Scientist: The target is UPF0102 protein Gura_3756 from Geotalea uraniireducens.

Target sequence: MRSEDRADNKSLGEQGEAIAVCYLKGRKYAIVERNFRCKCGEVDIIARDGKTIVFVEVKTRRNEACGPPQASVTPFKQRQISKAALTWLAKKMLLDAPARFDVVAILQRDHAVPEIEHIKDAFELAY

Starting minibinder sequence: MSEEEKRRLRERVKYLLKVALHLYYLSRDNYKDDKELLRKARRWYREVRREVREKERAGASSEEIIEVFKRKFKEYARMFQKFLASQ

Predicted complex (target, then binder):
């Protein structure tokens, strides 16, 4: 029985985030900041699509065979991301900038090319 | 300006009103015990509403109303700098 030695210790979530960053760069997005955290929430990736600030939630799964359908972002998470986004925009003096919330969903099967779904405008500013 | 562009600008105004409301909520939810900060946030939000209403009654364009938001958001960020830094 062959065991594979894992050279890095990246979690599945860290691998997914790196895949999402590469994907967005390939789509000509500018990556502004990663893993922004504040008291009220967090945002995985903050990017620019032209003049629009894009707050990105990355969802990564390893196995789809027996799992439920890909879930949307929960209302609780939408509120947390929204609060973090507003905090970031205020700190940067960008509250009037066009902004949106996207989801990048990644299915990473062992030893396979990741499958990526980019959902633009996945939800609106929530409270 | 095209009708679609006019509609997009009106939607932008609606969005910015929502941002202003959520900034007030952010202050209210996270700083309940700082009554002075909360009073400042409530006053700021009421001023945003009032100034936008005054521009609307004067027949101002959506572009002019967006300029109100730009000014008021800069005020918010400067007035609440320490609050924002604690987030």
């Amino acid at each position: 029985m062959r065991s594979e030695d894992r050279a890095d210790n990246k979690s599945l979530g860290e691998q997914g985030e790196a895949i999402a960053v590469c994907y967005l760069k390939g789509r000509k997005y500018a990556i502004v900041e990663r893993n922004f955290r504040c008291k009220c929430g967090e945002v995985d990736i903050i990017a620019r699509d032209g003049k629009t600030i894009v707050f990105v939630e990355v969802k990564t799964r390893r196995n789809e065979a027996c799992g439920p359908p890909q879930a949307s972002v929960t209302p609780f998470k939408q509120r947390q991301i929204s609060k973090a986004a507003l905090t970031w925009l205020a700190k940067k003096m960008l509250l009037d900038a066009p902004a949106r919330f996207d989801v990048v969903a990644i299915l990473q099967r062992d030893h396979a090319v990741p499958e990526i779904e980019h959902i633009k405008d996945a939800f609106e500013l929530a409270y | 300006m095209s009708e679609e562009e006019k509609r997009r600008l009106r939607e932008r105004v609606k969005y910015l009103l929502k941002v202003a409301l959520h900034l007030y909520y952010l202050s209210r939810d996270n700083y309940k015990d700082d009554k002075e900060l909360l009073r400042k946030a409530r006053r700021w939000y009421r001023e945003v509403r009032r100034e936008v209403r005054e521009k609307e009654r004067a027949g101002a364009s959506s572009e002019e109303i967006i300029e109100v938001f730009k000014r008021k958001f800069k005020e918010y960020a400067r007035m609440f700098q320490k609050f924002l830094a604690s987030q």

All structures and effects on binding here are computed predictions, plausible but unmeasured.

What do the binder mutations Tyr15Arg, Asp29Ser and Phe83Leu do?

Colleague: Predicted binding is greatly reduced, so the start remains the working design. In binder helix 1, Asp29 hydrogen-bonds to target Tyr127 and Tyr15 grazes target Ala97 and Ala99, while Phe83 in helix 3 has no lasting contact. The mutant cannot be placed reliably, which leaves the cause open.

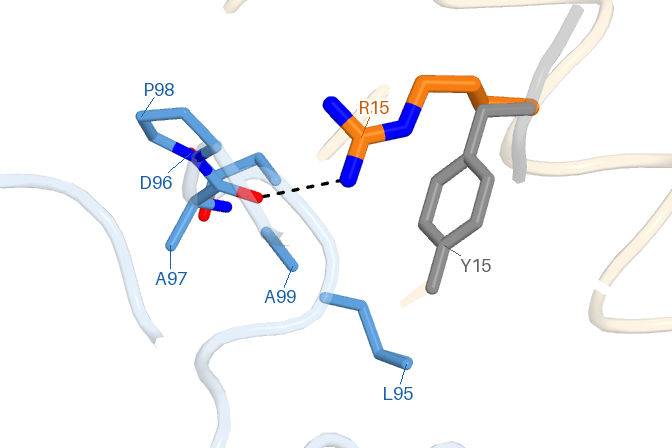
Tyr15Arg, with the old binder overlaid on the new pose, shows the old side chain in gray, the new in orange and target Leu95 through Ala99 in blue. Here and below, any dashes link polar atoms that lie close in one sampled model; the text follows the consensus of the predictions, so the two can differ.

Scientist: What about Asp29Ser with Glu56Lys and Lys74Arg?

Colleague: They are predicted to be tolerated, without benefit, and are not kept. The shorter Ser29 lets go of target Tyr127, and Arg74 in helix 3 only brushes target Met93, where lysine packed. Position 56 in helix 2 stays off the interface. New contacts, including binder Val19 against target Leu125, may compensate.

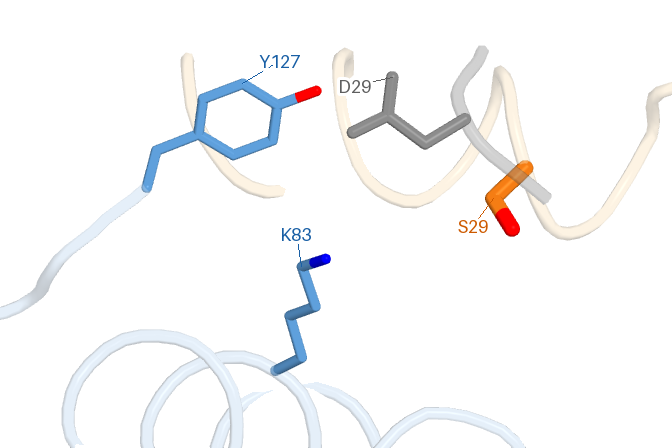
Asp29Ser is shown with target Lys83 and Tyr127.

Scientist: And Lys6Glu with Tyr45Leu?

Colleague: This is expected to be a slightly stronger binder, and it becomes the working design. Neither position, in helices 1 and 2 respectively, holds a target contact before or after, and binder His22 stops packing against target Tyr127. The contacts don't explain the gain.

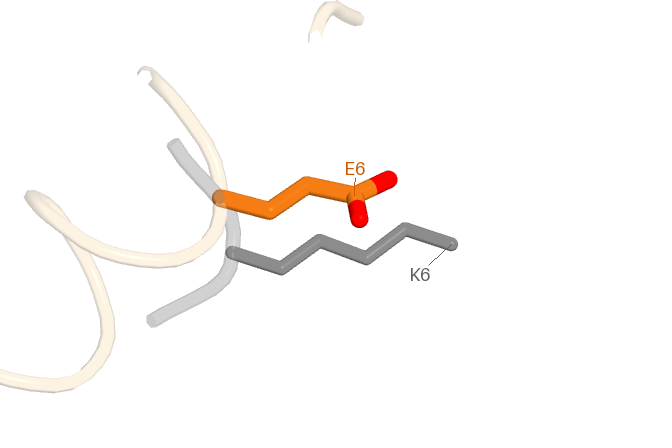
Lys6Glu is shown with no target residue near enough to draw.

Scientist: How do Lys18His, Leu23Tyr and Asp29Gln fare?

Colleague: They are predicted to destabilize the complex severely and are dropped. In helix 1, Lys18 forms a salt bridge with target Glu124, Leu23 rests on target Leu95, and Asp29 hydrogen-bonds to target Tyr127. Mostly neutral histidine may lose the bridge, and tyrosine may crowd a site that fits leucine, but no dependable pose is available to show it.

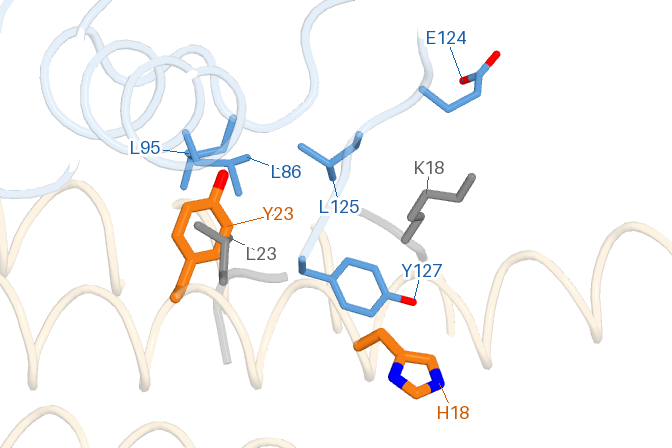
Leu23Tyr and Lys18His appear with target Leu86, Leu95, Glu124, Leu125 and Tyr127.

Scientist: What happens with Arg12Phe, Lys18Tyr and Lys74Trp?

Colleague: A much weaker binder is expected, so the working design stands. Aromatic rings replace flexible, positive side chains that reach target Asp96, Glu124 and Met93, respectively. Losing positive charge beside the two acids could hurt, as could the bulk, though the mutant's placement is too uncertain to tell.

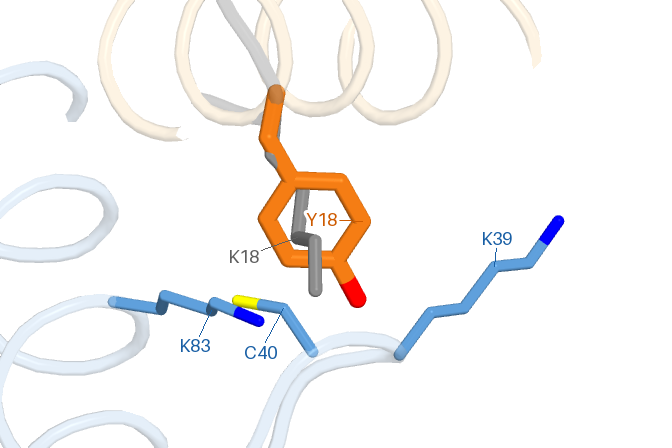
Lys18Tyr, with the old binder overlaid on the new pose, appears with target Lys39, Cys40 and Lys83.

Scientist: What about a step with Tyr15Arg, His22Gly, Asp29Ser and Leu37Glu?

Colleague: Predicted binding is improved, and all four enter the working design. Gly22 gives up histidine's packing against target Leu86 and Leu125, while its helix 1 neighbors Leu21 and Leu26 settle onto target Tyr127 and Leu86. Position 29 switches its hydrogen bond from target Tyr127 to Lys83, and binder Arg12 gains a salt bridge with target Asp96. Neither Arg15 nor Glu37, in helix 2, holds a contact. Helix 1 may sit better, but no single mutation can be credited.

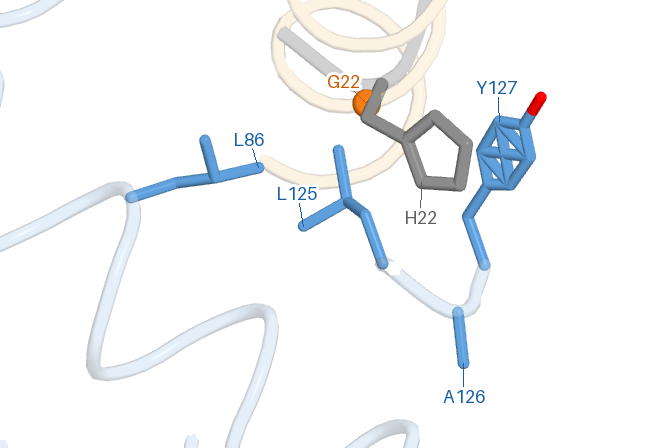
His22Gly is shown with target Leu86, Leu125, Ala126 and Tyr127.

Scientist: What comes of Asn30Phe and Lys74Arg?

Colleague: Predicted binding is essentially unchanged, and neither is kept. In helix 1, Asn30 only skims target Cys40, whereas phenylalanine lies against target Lys39. Arg74 meets target Met93 as lysine did. The added packing may be offset by losses, including the salt bridge from binder Lys18 to target Glu124.

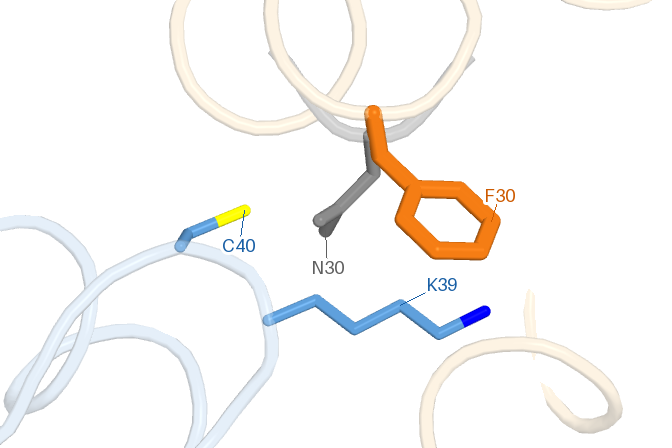
Asn30Phe is shown with target Lys39 and Cys40.

Scientist: And Lys18Leu, Gly22Leu, Ser29Asp and Gln81Arg?

Colleague: That combination is predicted to be damaging and is set aside. Leu18 cannot pair with target Glu124, Asp29 leaves target Lys83 for Tyr127, and Arg81 in helix 3 loses glutamine's hydrogen bond to the backbone of target Lys91. Leu22 packs against target Leu86, Leu125 and Tyr127, but the binder shifts and its Leu21, Leu23 and Leu26 each lose packing. The new contacts seem to cost existing ones.

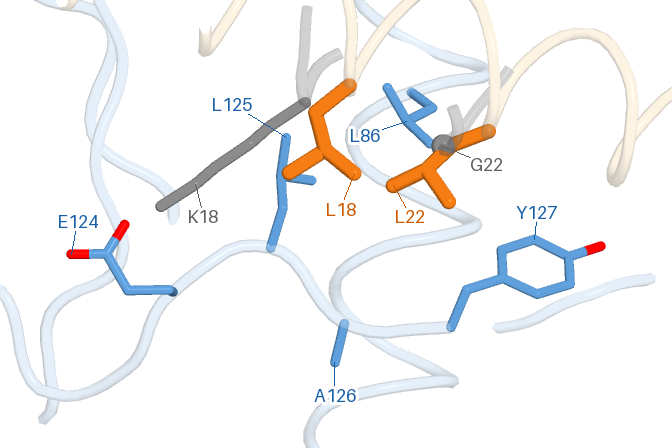
Gly22Leu and Lys18Leu appear with target Leu86 and Glu124 through Tyr127.

Scientist: How about Arg12Lys, Leu21Arg, Asn30Phe and Gln81Glu?

Colleague: About equal binding is expected, so the working design stays. Lys12 loses the salt bridge to target Asp96, and Glu81 the hydrogen bond to target Lys91, while Phe30 again meets target Lys39. Arg21 still lies against target Tyr127, probably because arginine's long stem can stand in for leucine.

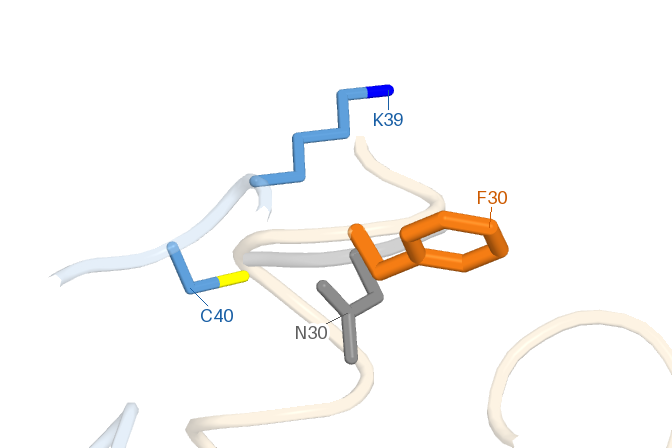
Asn30Phe appears beside target Lys39 and Cys40.

Scientist: What do Val19Met and Gln81Leu do?

Colleague: They are predicted to leave the complex about as stable, and are not retained. In helix 1, the longer Met19 reaches target Leu95 and Leu125, which valine only grazed. Leu81 trades a hydrogen bond for packing against target Lys91. Meanwhile, binder Arg12 and Leu16 lose contacts with target Asp96, perhaps cancelling any gain.

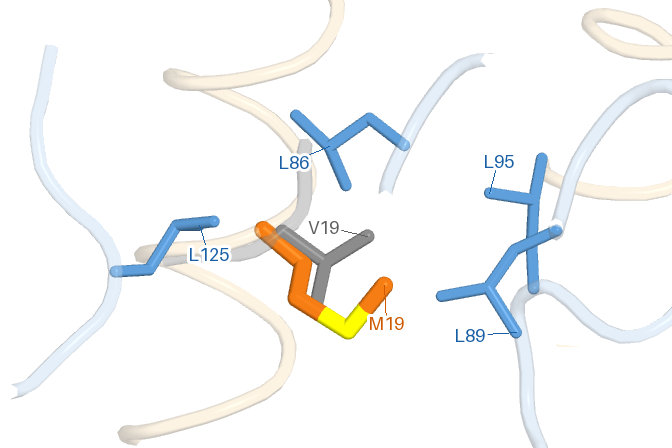
Val19Met is shown with target Leu86, Leu89, Leu95 and Leu125.

Scientist: What about Leu16Lys, Leu23Glu, Phe73Arg and Arg78Trp?

Colleague: This step is predicted to be very damaging and is discarded. Binder Leu16 and Leu23 in helix 1, with Phe73 in helix 3, together cover target Leu86, Leu95 and Asp96, while binder Arg78 just reaches target Met93. No reliable pose emerges for the mutant. Burying charges against the target's leucines would cost them their hydration, a plausible cause that this step doesn't isolate.

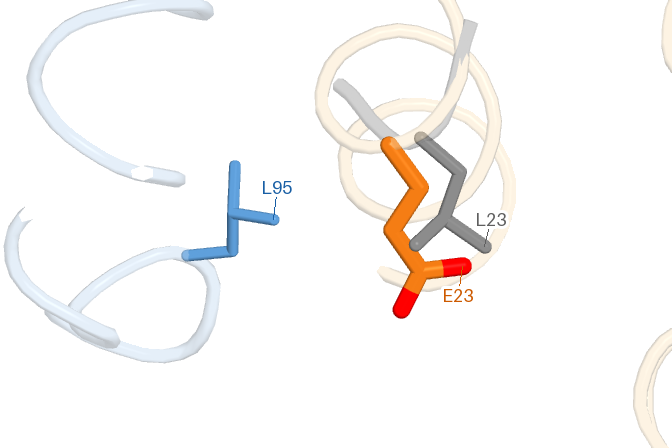
Leu23Glu, with the old binder overlaid on the new pose, appears with target Leu95.

Scientist: And Arg12Lys, Phe73Met and Gln81Leu?

Colleague: Predicted binding hardly changes, and the working design stands. Met73 keeps phenylalanine's contact with target Leu95, though not Asp96, suggesting that a nonpolar chain can serve without a ring. Lys12 again loses its salt bridge and Leu81 rests on target Lys91, while binder Arg15 gains a hydrogen bond to the backbone of target Ala97.

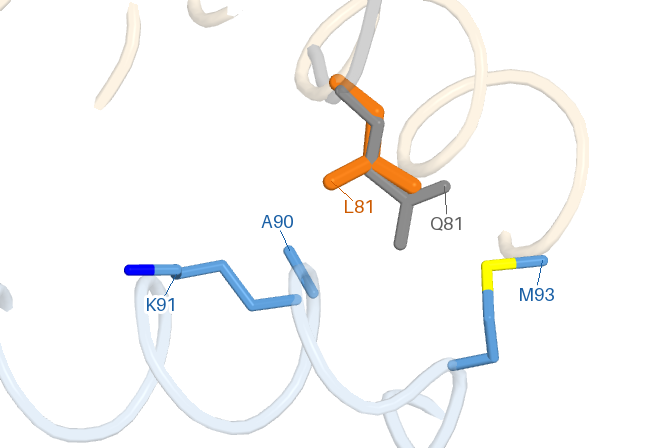
Gln81Leu is shown with target Ala90, Lys91 and Met93.

Scientist: How do Leu21Trp, Gly22Leu and Gln81Val fare?

Colleague: The result is expected to be a far weaker binder and is not kept. Trp21 stays on target Tyr127, Leu22 packs against target Leu125 and Tyr127, and Val81 loses the hydrogen bond to target Lys91. Binder Leu26 comes off target Leu86, and Ser29 off target Lys83. Both steps containing Leu22 disturb neighboring contacts, so its branched shape may fit poorly.

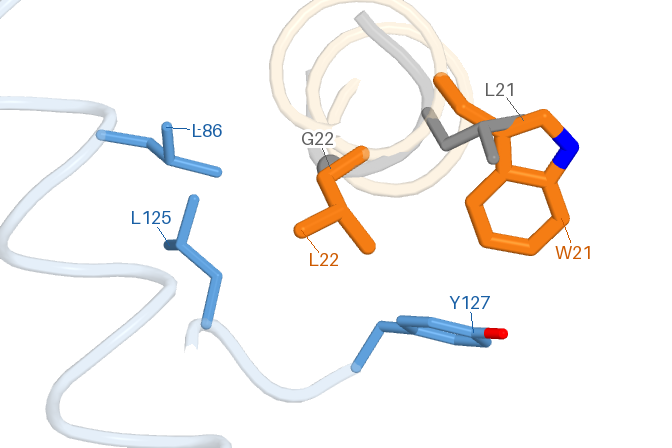
Gly22Leu and Leu21Trp appear with target Leu86, Leu125 and Tyr127.

Scientist: What happens with Gly22His, Ser27Val and Ser29Asp?

Colleague: They are predicted to be tolerated, with no advantage to carry forward. His22 packs against target Leu86, Leu125 and Tyr127, Asp29 moves its hydrogen bond from target Lys83 to Tyr127, and position 27 in helix 1 remains out of contact. Binder Leu21 and Leu26 lose some packing. The two arrangements appear comparable, so size alone doesn't explain the results at position 22.

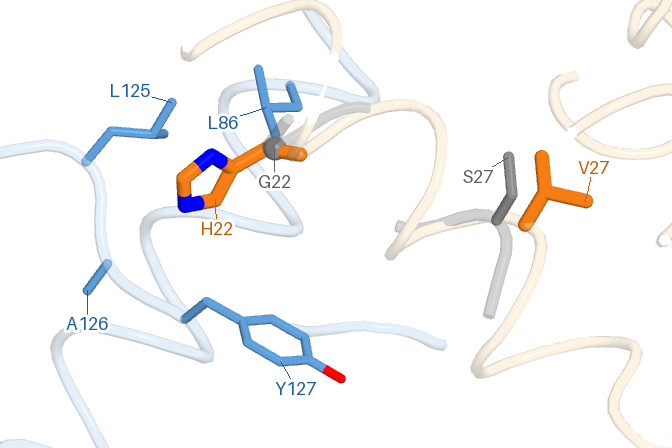
Gly22His and Ser27Val appear with target Leu86, Leu125, Ala126 and Tyr127.

Scientist: What about Arg12Lys, Lys74Arg and Phe80Asn?

Colleague: These are predicted to stabilize the complex slightly, and they join the working design. Lys12 loses the salt bridge to target Asp96, Arg74 stays on target Met93, and Asn80 in helix 3 gives up phenylalanine's packing against target Thr87 and Ala90. Elsewhere, binder Asn30 and Phe83 engage target Lys39, and Arg15 bonds to the backbone of target Ala97. Removing the ring may let the helices resettle, but Phe80Asn is not tested alone.

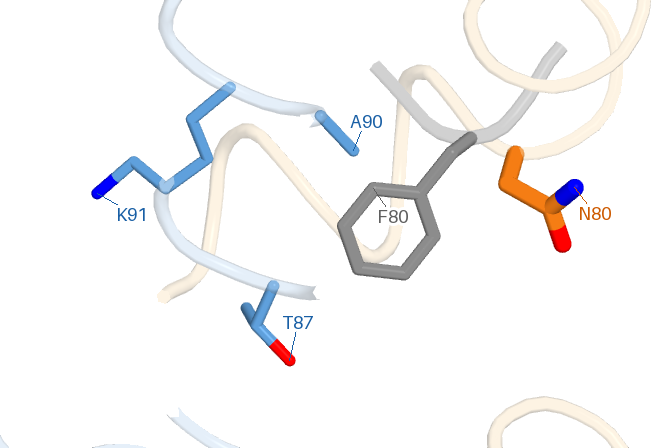
Phe80Asn is shown with target Thr87, Ala90 and Lys91.

Scientist: And Leu21Ile, Ser29Trp and Leu84Arg?

Colleague: Predicted binding is slightly reduced, so these are dropped. Ile21 stays against target Tyr127. Trp29 spreads over target Lys39, Cys40 and Lys83 but lacks serine's hydrogen bond. In helix 3, Arg84 loses leucine's packing against target Ala90 and Lys91, possibly because its positive charge is unwelcome beside that lysine.

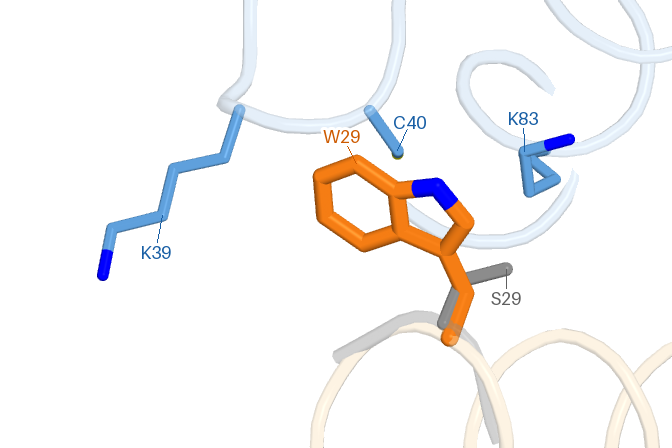
Ser29Trp is shown with target Lys39, Cys40 and Lys83.

Scientist: What comes of Val19Met, Arg74Val and Gln87Ile?

Colleague: A similarly strong binder is expected, and the working design stays. Met19 touches target Leu86 as well as Leu95, and Val74 still meets target Met93, suggesting that this contact needs no charge. At the binder's tip, Ile87 packs against target Cys38 and Lys91 but loses glutamine's hydrogen bonds, apparently an even trade.

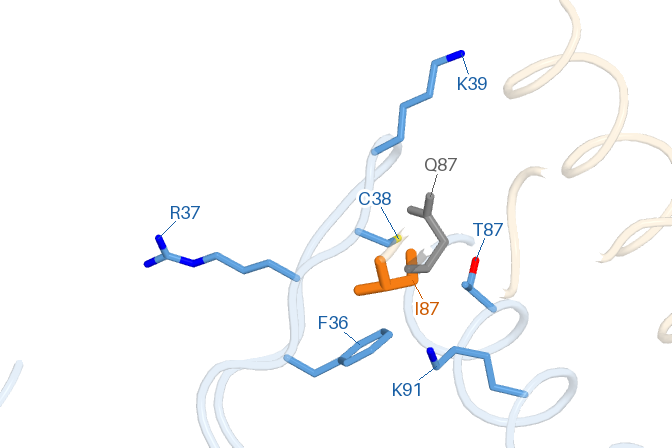
Gln87Ile appears with target Phe36 through Lys39, Thr87 and Lys91.

Scientist: How about Val19Ile and Phe83Leu?

Colleague: Predicted binding is about unchanged, and neither is adopted. The slightly larger Ile19 adds target Leu86 to valine's contact with target Leu95, while Leu83 no longer holds target Lys39 as the ring did. The gain and loss may balance.

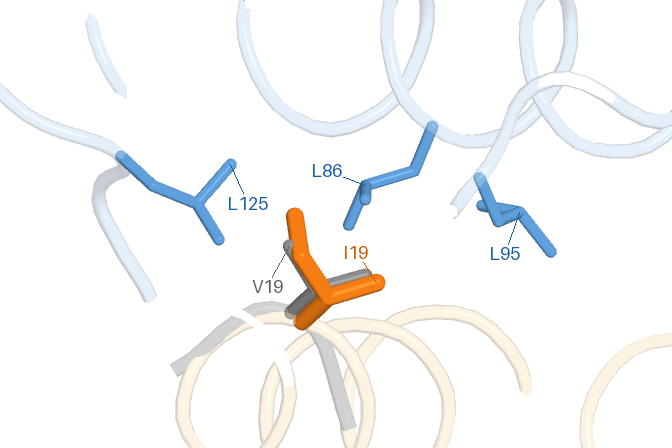
Val19Ile is shown with target Leu86, Leu95 and Leu125.

Scientist: Which design comes out best overall?

Colleague: The working design with Lys6Glu, Arg12Lys, Tyr15Arg, His22Gly, Asp29Ser, Leu37Glu, Tyr45Leu, Lys74Arg and Phe80Asn. It is expected to be a far stronger binder than the start, and its interface is modelled with confidence.

Its sequence: MSEEEERRLREKVKRLLKVALGLYYLSRSNYKDDKEELRKARRWLREVRREVREKERAGASSEEIIEVFKRKFREYARMNQKFLASQ

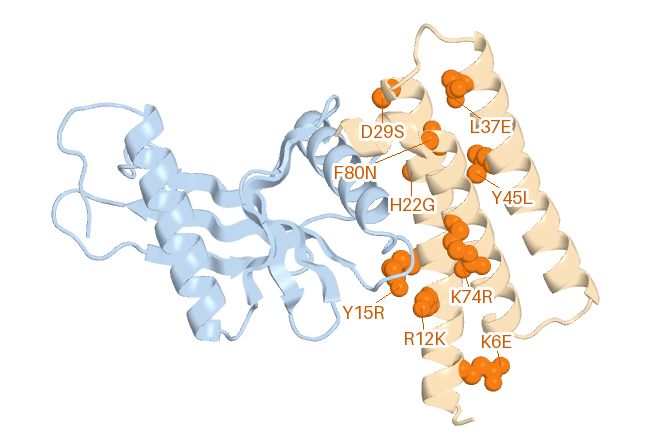
The final complex shows the target in pale blue, the binder in pale orange and side chains that differ from the start as orange spheres.

Scientist: What does this target want from a binder?

Colleague: The predictions favor a largely nonpolar face built from helices 1 and 3. Binder Val19, Leu23, Leu26 and Phe73 cover target Leu86 and Leu95, with methionine tolerated at 19 or 73 and isoleucine at 19. Around them, binder Leu21 and Tyr25 meet target Tyr127, Leu16 and Lys70 meet target Asp96, Arg74 and Ala77 meet target Met93, and Leu84 meets target Ala90 and Lys91. At 21 and 74, a hydrocarbon stretch seems sufficient, whether or not it ends in a charge.

At the edges, the favored design has hydrogen bonds from binder Arg15 to target Ala97, Ser29 to target Lys83, and Asn30 and Gln87 to target Lys39. Binder Gly22 with Ser29, or His22 with Asp29, fare about equally.

The predictions disfavor charges placed together at binder positions 16, 23 and 73. Every step that replaces Leu23 or Lys18, or puts leucine at 22, also reduces predicted binding. Those mutations always come with others, so individual blame is uncertain, but the predictions favor keeping leucine at 23 and lysine at 18, and avoiding leucine at 22.